# Designing a minibinder against a Bacteroidales nicotinamidase

## The covered surface

The binder covers a patch of this nicotinamidase where a helix lies beside a strand, exposing hydrophobic side chains within a rim rich in arginines. The binder is a helical protein of 93 residues. All structures and outcomes here are computed predictions, not measurements.

Target sequence: MRRMLLIVDPQYDFITGSLAVAGAEEAMNSLANYITESDGKYEVKVLTADSHPANHMSFVENGGLWNAHCIEGTPGAAIWQPVMRALISTQGDTILLKKGTDTATEEYSIFKNSDAAVRIKEIIRRHGIDIIDLCGIAGDVCVLDTLNDGRRLFGDGMFNVLADYSPSIDGGAPLQSAINSLQEKGR

Starting binder: MEEKLEKLKALAELLREAFPDRDEAVEKIIEKLKKIIESGESEVLEVIAEYYKALKEYRKNRDEESLDKAARLFSKVFRIRSVEEALEEIRER

Folding the sequences together gives this model.
Amino acid sequence: MRRMLLIVDPQYDFITGSLAVAGAEEAMNSLANYITESDGKYEVKVLTADSHPANHMSFVENGGLWNAHCIEGTPGAAIWQPVMRALISTQGDTILLKKGTDTATEEYSIFKNSDAAVRIKEIIRRHGIDIIDLCGIAGDVCVLDTLNDGRRLFGDGMFNVLADYSPSIDGGAPLQSAINSLQEKGR
Amino acid sequence: MEEKLEKLKALAELLREAFPDRDEAVEKIIEKLKKIIESGESEVLEVIAEYYKALKEYRKNRDEESLDKAARLFSKVFRIRSVEEALEEIRER
Repeated sequence: MRRMLLIVDPQYDFITGSLAVAGAEEAMNSLANYITESDGKYEVKVLTADSHPANHMSFVENGGLWNAHCIEGTPGAAIWQPVMRALISTQGDTILLKKGTDTATEEYSIFKNSDAAVRIKEIIRRHGIDIIDLCGIAGDVCVLDTLNDGRRLFGDGMFNVLADYSPSIDGGAPLQSAINSLQEKGR
Repeated sequence: MEEKLEKLKALAELLREAFPDRDEAVEKIIEKLKKIIESGESEVLEVIAEYYKALKEYRKNRDEESLDKAARLFSKVFRIRSVEEALEEIRER
């Protein structure tokens, strides 16, 4: 069975910075340990990252929902160092896919970015990927939206959610409901 | 321009050392990077070289310093799509 690891937005602004998620630091440090301990499990490891222009529509000052975050070129947009170290030190190439780069567009899910979606489809085909292990920040926002889009594109059997590494803003019940739905359909 | 080409030649040698038996892939990468530096993005060559030097040292020695350096440089190397595309030949083998 050939696996992809898909890690959503493991970035400083979501961990310790302007839009920090409760429990994210512990979860991302645990993820780094998991990546190291599971060396050789993944054919390919994909990161997504918000990479916003400074005037992005999602920011409160522009009428959006969120404090300014993950602005291209800033420390807040950087990948959490323990996770990045774990990815470089383990087997399987690491691919970074950016989203939210267009001032006028919100992309919680990497699959909303048409270029990135094409890239992921090609990676799946090239590596013969059977299962995508999905995690990251936030479990009940970007991870959930990615799961919902991914199920529509590839079917319910493609995804496995690593809930322990998917800290949520608001308790995570919507993510857990989606996970339960996958397990019921996998029967 | 001549300084940029010397940096590109040095990077080619570094990539051939880091990825033995991938000479055709390295040649393709260098051709794409040559186009990038002609378009004015030449500062990226130093960052790419630093990244692959750190990665080579880490693969040889498994030392924490090289790993930390490669990890810090990863996003800087791959933040520009044209650079990411150029390096794709050696990232997914």

At the outset, the binder's helix 4 lays Leu67, Ala71 and Phe74 across the target's Met84, Arg85, Ile88 and Leu96. Glutamates in and just beyond helix 5 pair with the target's Arg119 and Arg126.

## Helix 4 and its neighbours

The predicted effect of R79M on binding, judged against the starting design, is an improvement. Arg79, in helix 4, offers only a backbone hydrogen bond with the target's Lys98. Methionine keeps that bond and rests against the target's Ala77 and Lys98, probably because an uncharged, flexible chain fits better beside a lysine. The binder's Ser75 also reaches the target's Ala78, while its Glu84 loses a salt bridge to Arg119. R79M is carried forward.

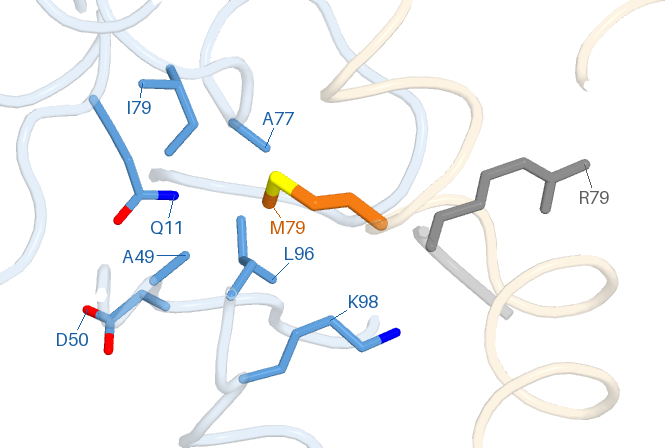
R79M near the target's Ala77, Leu96 and Lys98, with the old side chain gray, the new one orange and target residues blue. Here and below, any dashes link polar atoms that lie close in one sampled model; the text follows the consensus of the predictions, so the two can differ.

Carrying L55I+D68N+R72Y+F74I, the modelled complex appears far less stable than the best design so far. No reliable pose emerges, so the new contacts are unknown. Phe74 normally sits on the target's Leu47, Met84 and Leu96, and Asp68 pairs with its Arg85. Losing the ring and the charge could both matter, but neither is tested alone.

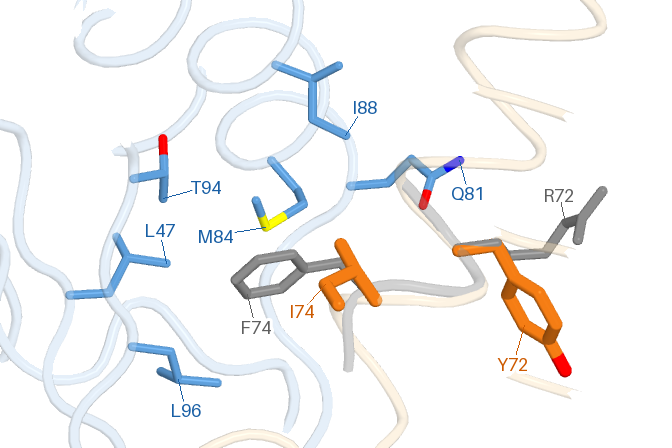
F74I and R72Y with the target's Leu47, Gln81, Met84 and Leu96.

L67M+R72M+S75T+E84Q sharply lowers predicted affinity, and the binder's placement is uncertain. The changes disturb Leu67's fit against the target's Arg85, Ile88 and Ser89, and Ser75's hydrogen bond to the backbone of the target's Ile79. They also neutralize the binder's Glu84, now paired with Lys98. Any of these could contribute.

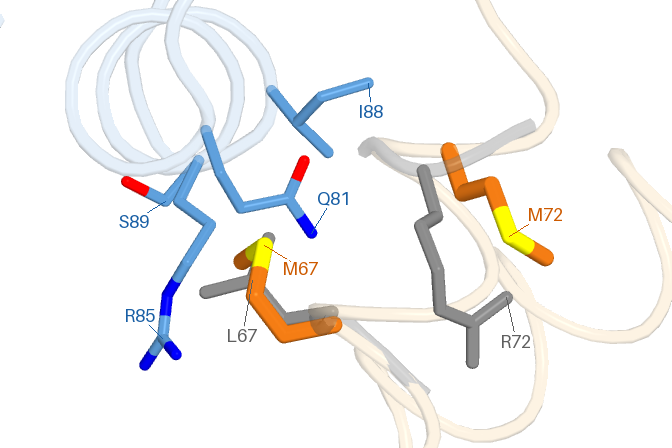
L67M and R72M with the target's Gln81, Arg85, Ile88 and Ser89.

D68E+E84D is binding-neutral in the prediction. The longer Glu68 retains the salt bridge to the target's Arg85 and engages its Gln81 more fully. The shorter Asp84, in helix 5, still pairs with the target's Lys98 but no longer lies against it. Charge may matter more than length here, although opposing effects could cancel. Neither change is kept.

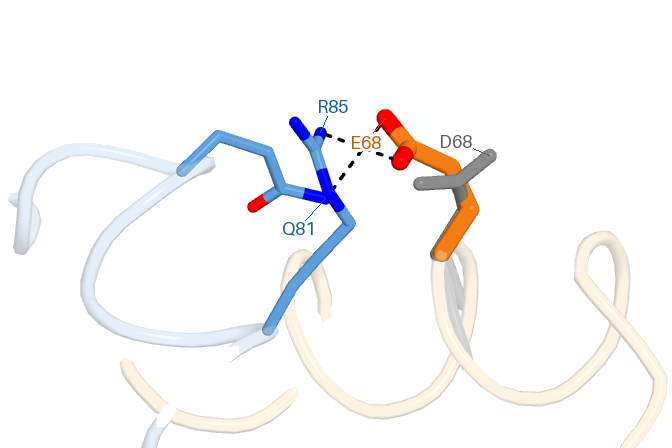
D68E beside the target's Gln81 and Arg85.

## Helix 5 and the polar rim

The computed outcome of F19Y+A25K+V26I+R91F is positive for binding. Positions 19, 25 and 26, in and just before helix 2, make no lasting contact with the target before or after. Arg91, in helix 5, has none at this stage either, whereas Phe91 settles on the target's Asp93 and Ile95. A ring covering exposed nonpolar surface is the likeliest explanation, though the other changes may help through the fold. The whole set is carried forward.

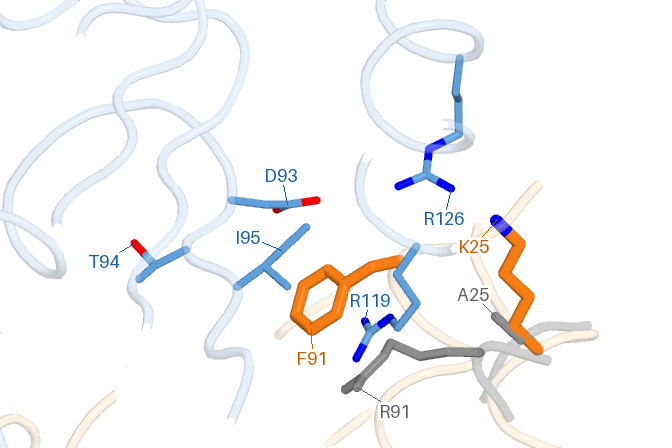
R91F and A25K with the target's Asp93, Ile95 and Arg119, the old binder laid onto the new pose.

The effect of E64N on predicted binding is neutral. In helix 4, Glu64's salt bridge to the target's Arg85 becomes a hydrogen bond from asparagine. A polar partner seems sufficient, perhaps because the binder's Asp68 still supplies a countercharge. Glu64 stays.

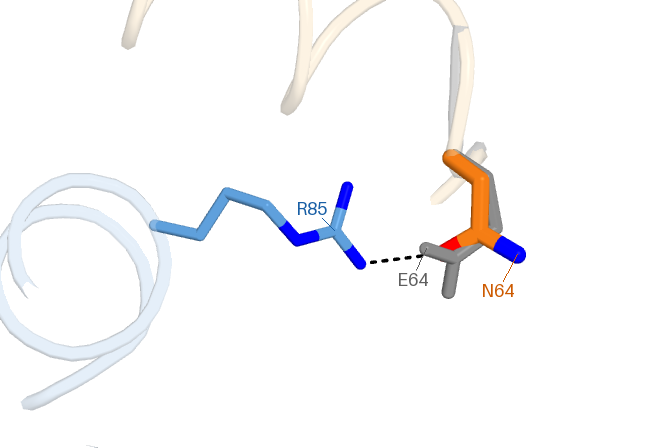
E64N beside the target's Arg85.

With I48L+R81N, the computed complex appears more stable than the best design so far. Position 48, in helix 3, remains out of contact. Arg81, in helix 5, hydrogen-bonds to the target's Thr101 but puts a positive charge near its Lys98. Asn81 instead hydrogen-bonds to that lysine, plausibly turning repulsion into attraction, although I48L may contribute. The binder's Phe91 also gains a backbone hydrogen bond with the target's His127. Both changes are carried forward.

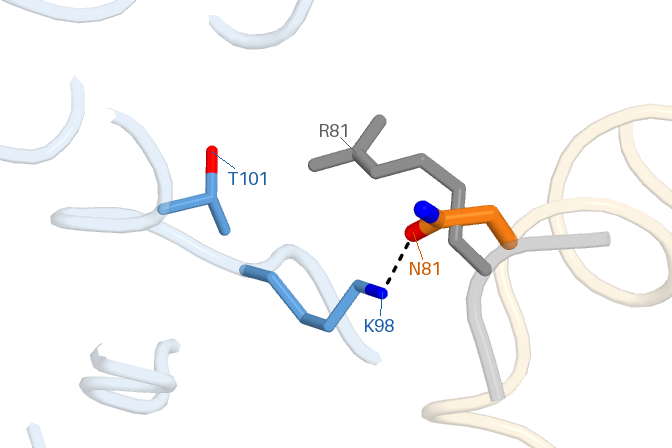
R81N with the target's Lys98 and Thr101.

## The hydrophobic patch and its flanks

Y58W+F74L+E92D+R93T greatly reduces modelled affinity. Trp58, in helix 3, still meets the target's Ser89, but Leu74 gives up the phenylalanine's contacts with the target's Thr94 and Leu96 and leans toward Ile88. At the binder's tail, Asp92 keeps the salt bridge to the target's Arg126 but lies near the like-charged Glu122. Thr93 only grazes the target's Arg126 and His127, where arginine fitted closely. The penalty may be spread across these sites.

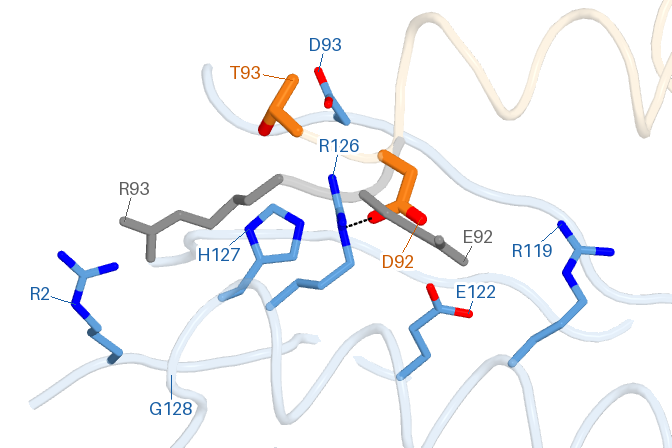
E92D and R93T with the target's Glu122, Arg126 and His127.

A70I+A71K+N81F+E92D is a large predicted loss for binding, and its pose cannot be trusted. The binder's Ala71 fits against the target's Met84 and Arg85, where lysine would probably bring both crowding and repulsion. Phe81 cannot reproduce asparagine's side-chain hydrogen bond to the target's Lys98. Isoleucine also adds bulk near the target's Ile88, so no single cause is established.

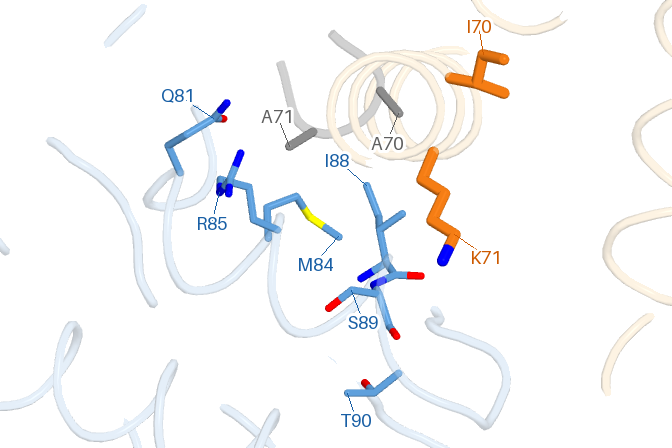
A71K and A70I near the target's Met84, Arg85 and Ile88, the variant laid onto the earlier design's pose.

For Y58D+E88N, the computed outcome is strongly negative for binding, with no dependable placement. Aspartate replaces the ring that rests on the target's Ser89, and asparagine removes the helix 5 charge that pairs with the target's Arg119. Weakening both flanks together may be more than the interface tolerates.

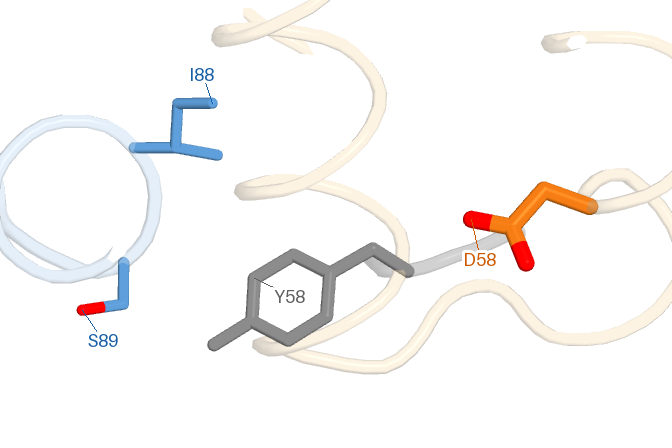
Y58D near the target's Ile88 and Ser89, the variant laid onto the earlier design's pose.

## Around the target's Asp93 and Arg126

The predicted effect of R22D+L67I+F91A+E92R is a steep reduction in binding. Ile67 preserves leucine's contacts, but the other changed positions disengage and the binder shifts. Arg22, in a binder loop, has been pairing with the target's Asp93, and Glu92 with its Arg126. Reversing these charges likely opposes both pairings, while Ala91 lacks the ring that covered the target's Ile95.

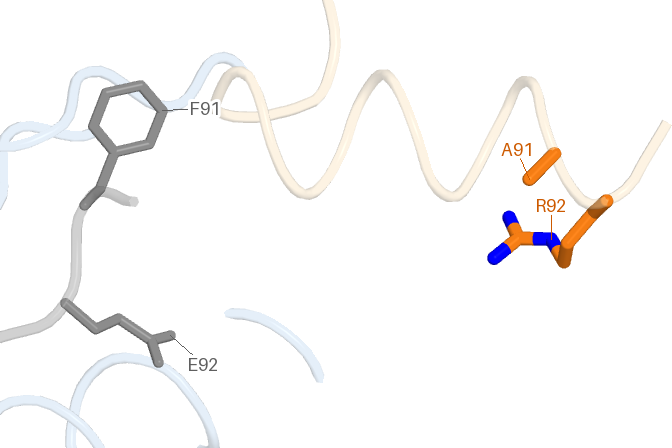
E92R and F91A, the old binder laid onto the new pose, with no target residue near enough to draw.

Carrying E88A+R93L, the predicted complex appears much less stable than the best design so far. Ala88 loses the salt bridge to the target's Arg119 and scarcely reaches it. Leu93 drops arginine's contacts with the target's Arg126 and His127, and the binder's Arg22 separates from Asp93. These losses apparently outweigh new contacts between the binder's Phe78 and the target's Leu96 and Lys98.

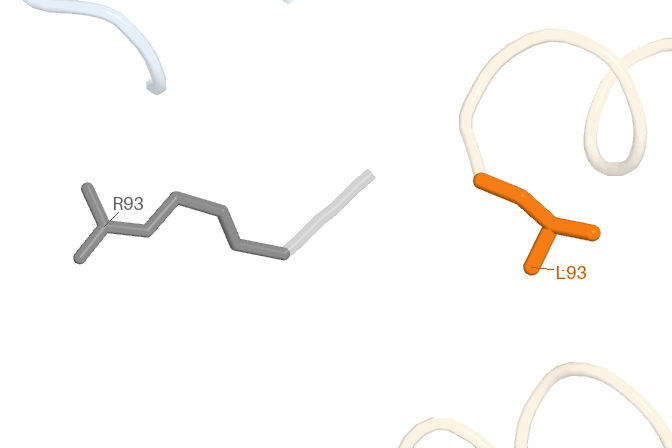
R93L, the old binder laid onto the new pose, with no target residue near enough to draw.

R22N lowers computed affinity by a wide margin. The shorter, neutral asparagine loses the salt bridge to the target's Asp93 and finds no replacement. The binder's Glu88, Phe91 and Glu92 also lose some of their contacts. Because this change stands alone, it shows that Arg22 matters in the model, possibly by holding this end of the binder against the target.

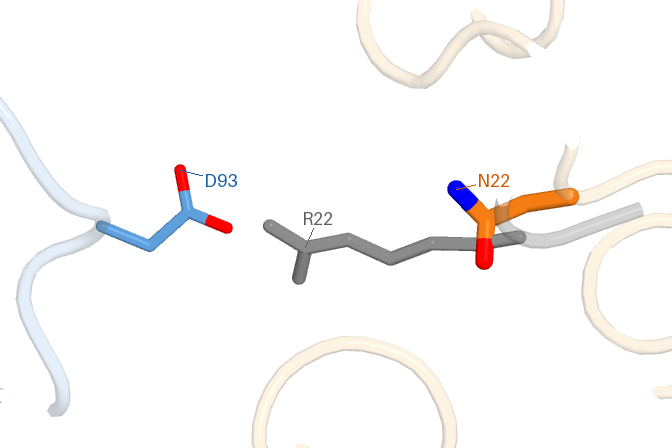
R22N near the target's Asp93.

F91Y is predicted to be binding-neutral. Tyrosine covers the target's Asp93 and Ile95 as phenylalanine does, and preserves the backbone hydrogen bond with its His127. The hydroxyl finds no new partner, suggesting that the ring does the work. Phe91 stays.

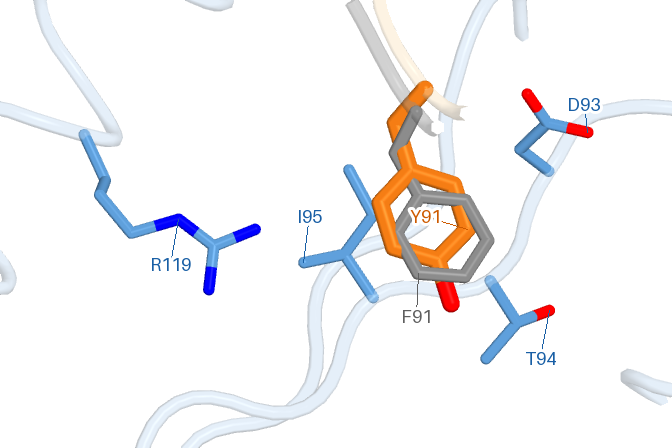
F91Y with the target's Asp93, Thr94 and Ile95.

The computed result of Y58L+A71H+F91Q+R93W is heavily negative for binding, and no credible pose is found. The variant removes the rings that meet the target's Ser89 and Ile95 and replaces the terminal arginine. It also puts histidine where the binder's Ala71 fits against the target's Met84 and Arg85. Crowding there is plausible but cannot be separated from the other changes.

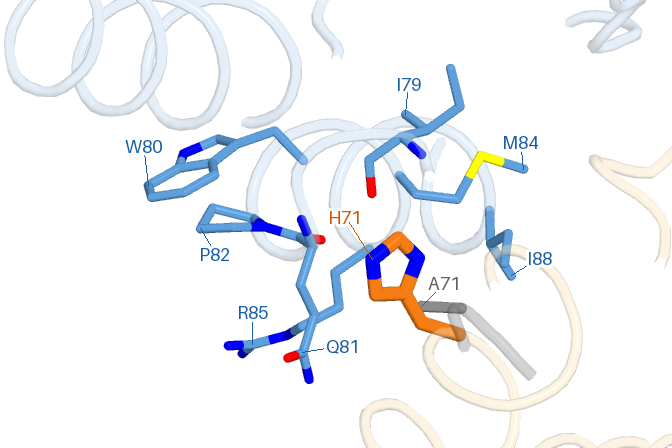
A71H among the target's Gln81, Met84, Arg85 and Ile88.

## The assembled interface

The best design overall carries F19Y+A25K+V26I+I48L+R79M+R81N+R91F. Its predicted binding is far better than the starting design's, and its interface is modelled with confidence.

Final binder: MEEKLEKLKALAELLREAYPDRDEKIEKIIEKLKKIIESGESEVLEVLAEYYKALKEYRKNRDEESLDKAARLFSKVFMINSVEEALEEIFER

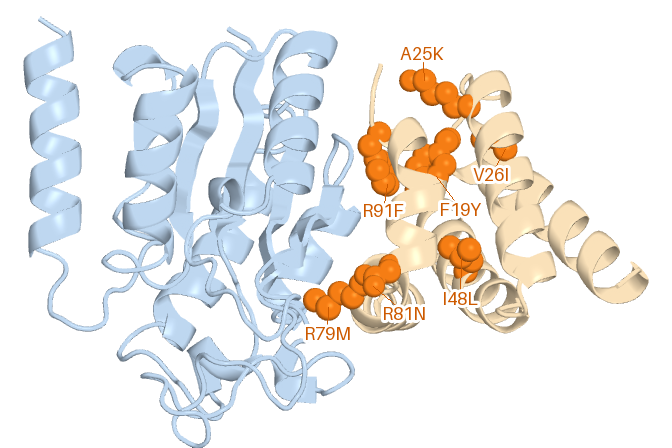
The whole final complex, with the target pale blue, the binder pale orange and side chains that differ from the start as orange spheres.

## What this surface asks of a binder

The predictions favor a nonpolar centre, with the binder's Leu67, a small Ala71 and an aromatic Phe74 covering the target's Met84, Ile88 and Leu96, and Tyr58 resting on Ser89. The evidence for these positions comes only from combined changes.

Beside the target's Lys98, they favor methionine at binder position 79, a neutral hydrogen-bond partner at 81 and an acid at 84. Binder position 91 suits phenylalanine or tyrosine over the target's Ile95, and position 22 calls for arginine to reach the target's Asp93.

Around the rim, the models favor acids at binder positions 68, 88 and 92, facing the target's Arg85, Arg119 and Arg126, while position 64 also accepts asparagine. The binder's terminal Arg93 seems worth keeping despite lying near the target's Arg2. The predictions argue against arginines beside the target's Lys98, bulk at binder position 71, smaller replacements for the interface rings, and above all giving up the pairing between the binder's Arg22 and the target's Asp93.